The starting design is an antibody Fv that sits against a largely helical, acid-rich face of a PqqD family protein from Bacillota. All structures and binding outcomes here are computed predictions, and none comes from an assay.

Target sequence: MKLKKDLVLRKIAGENIVVPIGKLSQISPMMQITDSTAWLWEQMKDEDFTEDSLVQKVMQHFSGVTQEQAQKDIHDFLDLLDKNYMLENGRPEPKVGVAKIKLTKEQAKMIEKGKK

Starting design: VH: EVQLLESGGGLVQPGGSLRLSCAASGFTFDDHRMSWVRQAPGKGLEWVSSISLGGGIKYYADSVKGRFTISRDNSKNTLYLQMNSLRAEDTAVYYCARLRWGIVKNKGDMPVWGQGTTVTVSS VL: QAVLTQPASLSASPGASASLTCTLRSGINVGQYGIYWYQQKPGSPPQYLLRYLSDSDKQQGSGVPSRFSGSKDASANAGILLISGLQSEDEADYYCMIYYSSAWVFGGGTKLTVL

Binder residues carry H: or L: for the heavy or light chain, numbered sequentially along each; target residues have no prefix. The heavy-chain loops reach from Glu51 and His75 to Asp79 and Asp82, while the light chain meets Gln67, Glu68 and Gln71. This design is the first baseline, and a candidate replaces the baseline only by improving on it.

With tyrosine in place of H:Arg33, predicted affinity falls steeply. This CDR-H1 arginine forms salt bridges with Glu51 and Asp79 and lies against His75. The candidate cannot be placed reliably, but a bulky neutral ring plausibly fits poorly between the carboxylates.

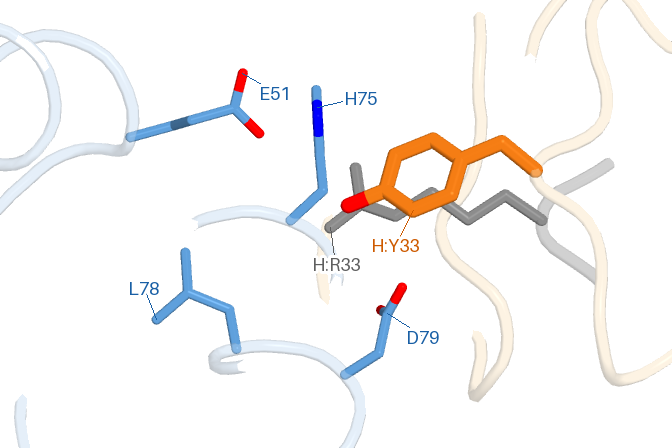
Tyrosine (orange) in place of H:Arg33 (gray), with target residues Glu51, His75 and Asp79 in blue. Dashes in these pictures mark polar contacts in a single prediction; a bond that most other predictions lack is treated as absent in the text.

Lysine in place of H:Ser52 is strongly disfavored by the calculation. The serine, in CDR-H2, hydrogen-bonds to Asp82. No dependable pose emerges for lysine, which may be too long for the space despite its complementary charge.

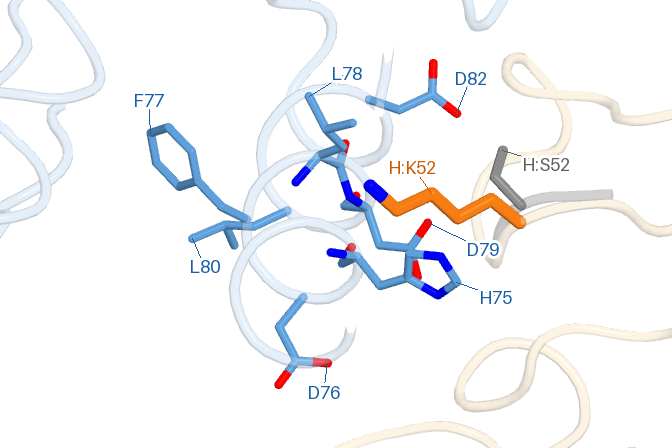
Lysine in place of H:Ser52, laid onto the baseline pose near Leu78, Asp79 and Asp82.

Arginine in place of H:Gly102 leaves predicted affinity essentially unchanged. The CDR-H3 glycine has no persistent partner, whereas arginine forms a salt bridge with Asp76. The cost of desolvating and ordering the side chain may cancel that gain.

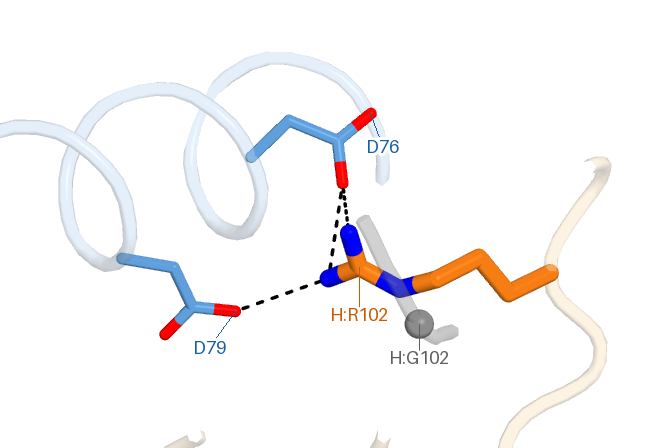
Arginine in place of H:Gly102 near Asp76 and Asp79, with the baseline laid onto the new pose.

Histidine in place of H:Leu53 is predicted to boost binding. Leucine merely rests against Asp79; histidine also hydrogen-bonds to it and touches Lys83, while L:Tyr99 gains packing against Glu51. A polar ring seems to suit this charged patch, and the candidate becomes the baseline.

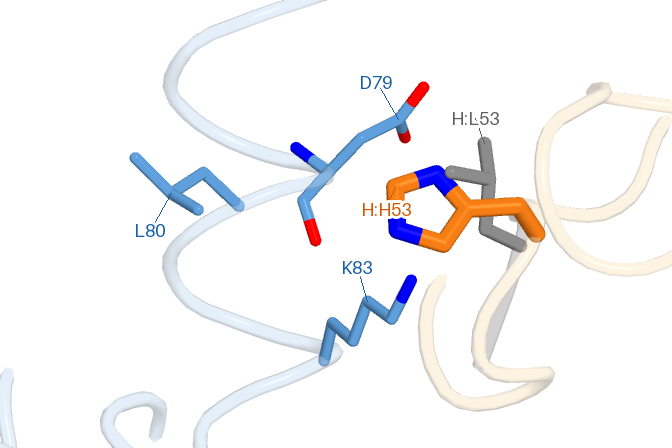
Histidine in place of H:Leu53, beside Asp79, Leu80 and Lys83.

With leucine in place of H:Trp101, predicted affinity rises. Both side chains lie against Glu68, Gln71, Lys72 and His75, but now L:Tyr36 hydrogen-bonds to Glu68, and the like-charged L:Asp57 is no longer close to that glutamate. The smaller CDR-H3 residue may let Glu68 settle among better partners. The substitution is carried forward.

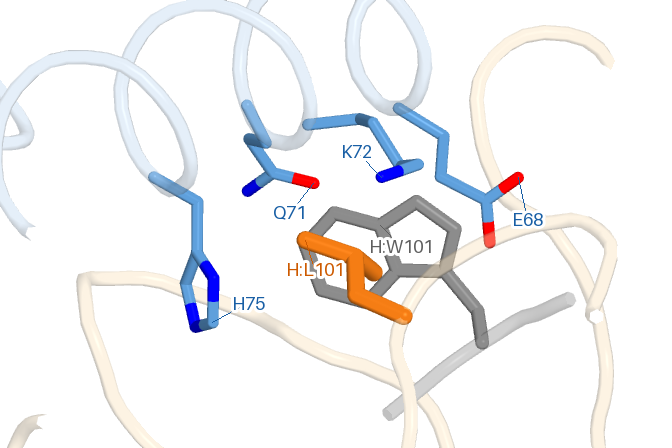
Leucine in place of H:Trp101, with Glu68, Gln71, Lys72 and His75.

A candidate with alanine in place of L:Gln32 is far less likely to bind, by the model. This CDR-L1 glutamine lies along Gln67 and hydrogen-bonds to its backbone, while its own main chain pairs with that of Glu68. The alanine candidate has no trustworthy pose, suggesting that the longer side chain helps anchor the loop.

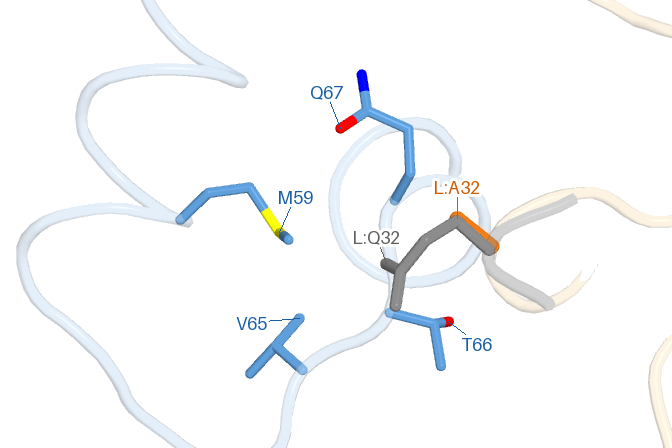
Alanine in place of L:Gln32, laid onto the baseline pose near Thr66 and Gln67.

Threonine in place of H:Gly54, valine in place of L:Tyr33 and lysine in place of L:Arg51 together lower predicted affinity sharply. In the baseline, the glycine grazes Asp82 and Arg91, the tyrosine leans on Gln67, and the framework arginine forms a salt bridge with Glu68. Crowding or shortened reach could be responsible, but the pose is uncertain and no single substitution can be blamed.

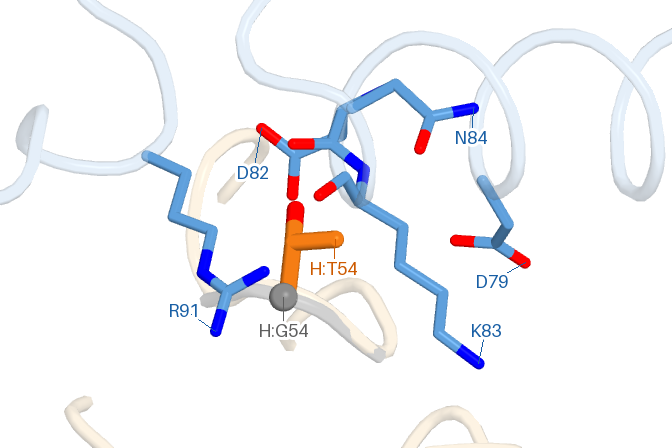
Threonine in place of H:Gly54, laid onto the baseline pose near Asp82, Lys83 and Arg91.

The calculation is indifferent to phenylalanine in place of L:Tyr100. Either ring in CDR-L3 only brushes Gln71, so the hydroxyl appears to contribute little. Tyrosine stays.

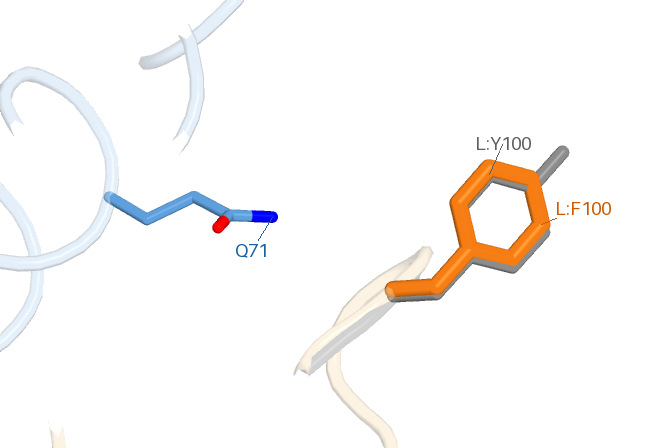
Phenylalanine in place of L:Tyr100, beside Gln71.

Phenylalanine in place of L:Gln32 is predicted to diminish binding greatly. Packing against Gln67 and the main-chain bond to Glu68 survive, but the side-chain hydrogen bond to the Gln67 backbone is lost. Taken with the alanine result, this suggests that bulk cannot stand in for the amide.

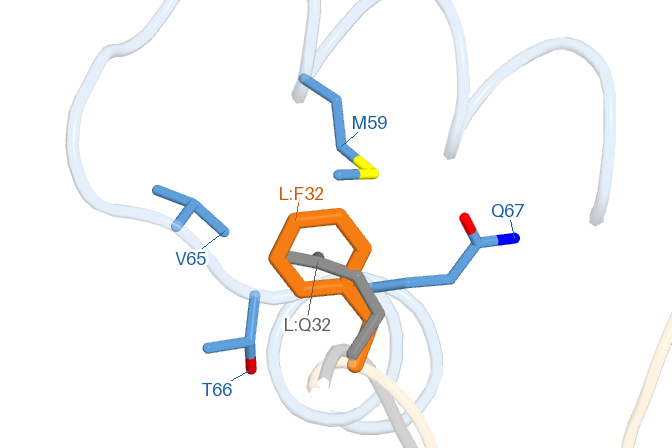
Phenylalanine in place of L:Gln32, with Met59, Val65, Thr66 and Gln67.

Asparagine in place of H:Arg33 is heavily disfavored by the calculation. No reliable pose is found. The short, neutral amide probably cannot span Glu51 and Asp79 or cover His75 as arginine does.

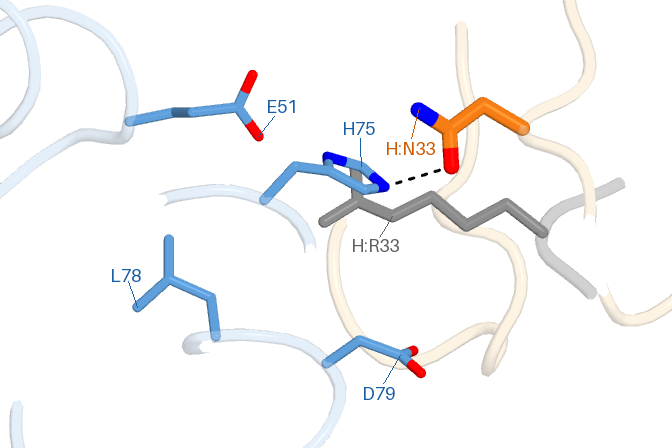
Asparagine in place of H:Arg33, with Glu51, His75 and Asp79.

With leucine in place of L:Tyr99, predicted affinity falls a long way. Leucine keeps contact with Gln71 and His75 but gives up the tyrosine's hydrogen bond and packing with Glu51. H:Arg33 also loses a hydrogen bond to His75, and H:Leu101 parts from Glu68 and Gln71, so the phenol may help organize both chains.

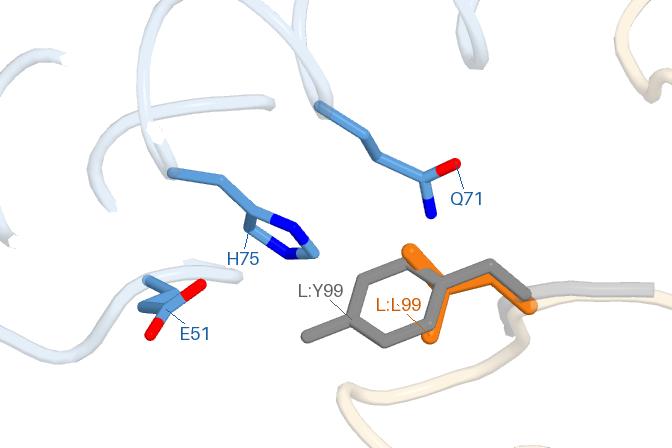
Leucine in place of L:Tyr99, with Glu51, Gln71 and His75.

A candidate combining leucine in place of H:His53, alanine in place of H:Gly54 and arginine in place of H:Gly108 is more likely to bind, by the model. Leucine surrenders the hydrogen bonding to Asp79, alanine nestles against Asp82, Lys83 and Arg91, and H:108 makes no lasting target contact before or after. The added methyl is the most visible gain, although its effect is not isolated. All three substitutions enter the baseline.

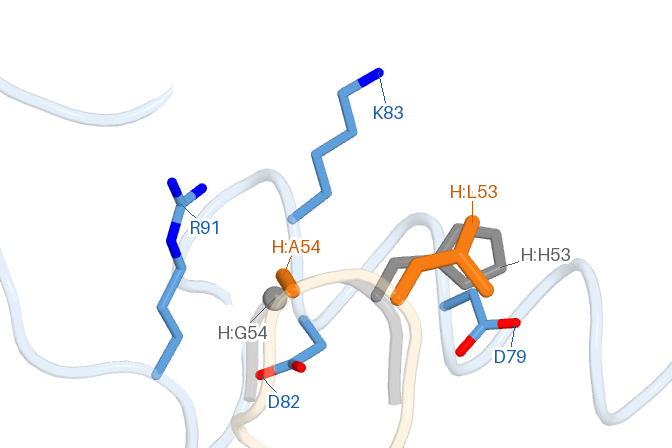
Alanine in place of H:Gly54 and leucine in place of H:His53, with Asp79, Asp82, Lys83 and Arg91.

Histidine in place of H:Arg33 holds predicted affinity about level. The salt bridges disappear, but the ring still lies against His75 and Asp79 and hydrogen-bonds to the latter. The H:Leu53 backbone gains a bond to Asp79, while H:Ser52 releases Asp82 and H:Ala54 leaves Lys83. On this baseline, at least, a well-fitting polar group can apparently replace the ion pairs. Arginine is retained.

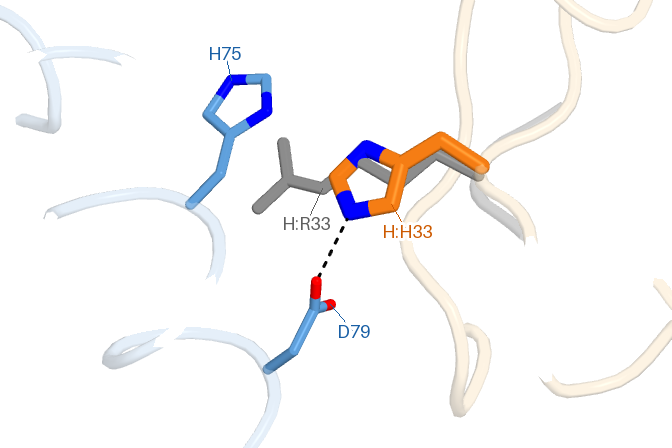
Histidine in place of H:Arg33 near His75 and Asp79, with the baseline laid onto the new pose.

Glutamate in place of L:Gly34 is predicted to diminish binding severely. The glycine backbone hydrogen-bonds to Glu68, whereas glutamate sets a negative charge beside it, and Glu68 loses its bonds to L:Tyr36 and L:Arg51. A new salt bridge with Lys72 apparently cannot repay the disruption.

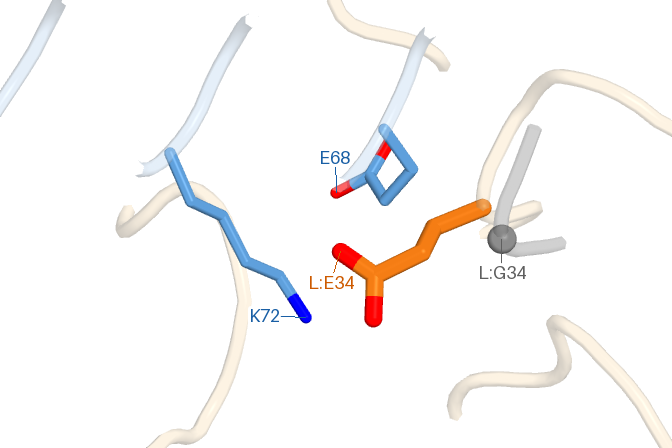
Glutamate in place of L:Gly34, with Glu68 and Lys72.

With glycine in place of H:Ala54, tryptophan in place of H:Leu101 and glycine in place of H:Val104, predicted affinity falls. H:Gly54 only skims the target, tryptophan keeps Lys72 alone of leucine's partners, and L:Tyr36 lets go of Glu68. New CDR-H3 contacts with Lys72 and Asp76, including a backbone bond from H:Gly104 to Asp76, seem insufficient compensation, though each substitution's share is unknown.

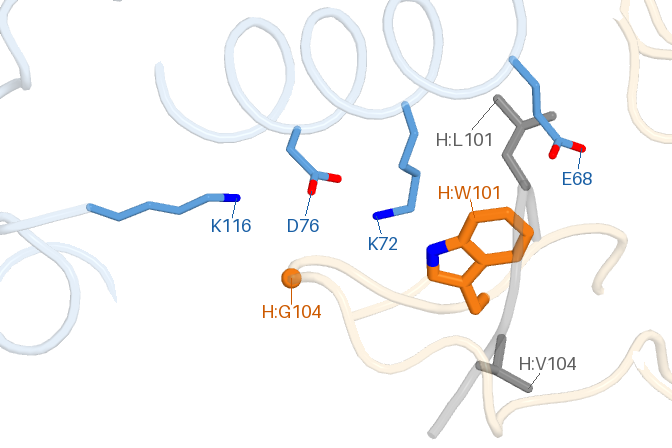
Tryptophan in place of H:Leu101 and glycine in place of H:Val104 near Glu68, Lys72 and Asp76, with the baseline laid onto the new pose.

Alanine in place of L:Gly31 is neither favored nor disfavored by the calculation. Glycine makes glancing contact with Thr66 and alanine has no consistent partner, as befits a peripheral position. The baseline stands.

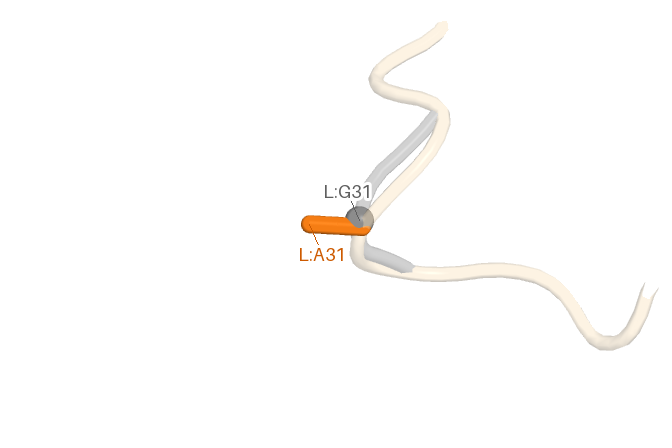
Alanine in place of L:Gly31, with no target residue close enough to draw.

Alanine in place of L:Gly34 leaves the design about as likely to bind, by the model. This position's backbone bond to Glu68 is lost, as is the main-chain pairing of L:Gln32 with Gln67, and like charges approach Glu68 and Lys72. A new backbone bond from H:Gly102 to Glu68 may offset these costs. Glycine is kept.

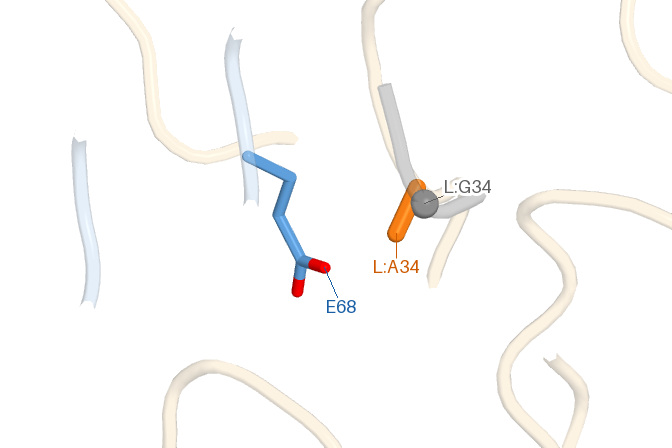
Alanine in place of L:Gly34, beside Glu68.

The best design overall has alanine in place of H:Gly54, leucine in place of H:Trp101 and arginine in place of H:Gly108. Its predicted affinity is far above that of the start, and its interface is modelled with confidence.

Final design: VH: EVQLLESGGGLVQPGGSLRLSCAASGFTFDDHRMSWVRQAPGKGLEWVSSISLAGGIKYYADSVKGRFTISRDNSKNTLYLQMNSLRAEDTAVYYCARLRLGIVKNKRDMPVWGQGTTVTVSS VL: QAVLTQPASLSASPGASASLTCTLRSGINVGQYGIYWYQQKPGSPPQYLLRYLSDSDKQQGSGVPSRFSGSKDASANAGILLISGLQSEDEADYYCMIYYSSAWVFGGGTKLTVL

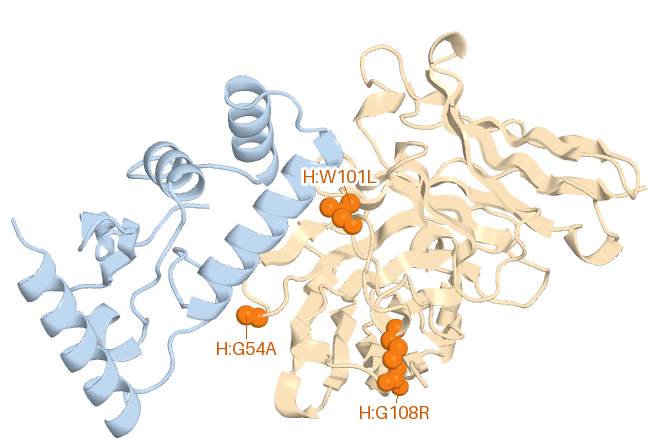
The whole final complex, with the target pale blue, the binder pale orange and side chains that differ from the start as orange spheres.

Against this target, the predictions favor closely fitted polar anchors: glutamine at L:32 for the Gln67 backbone, tyrosine at L:99 for Glu51 and His75, and a small residue such as serine at H:52 beside Asp82. H:33 suits arginine against His75 and Asp79, with histidine tolerated in the setting tried. Leucine is preferred to tryptophan at H:101, leaving Glu68 paired with both L:Tyr36 and L:Arg51. Histidine is favored over leucine at H:53 when H:54 is glycine, while alanine at H:54 has support only in combination.

The calculation argues against an acid at L:34 next to Glu68, lysine at H:52, tyrosine or asparagine at H:33, and nonpolar replacements at L:32 or L:99. An added salt bridge alone need not raise predicted affinity, even on so charged a surface; fit and hydrogen bonding appear to matter more.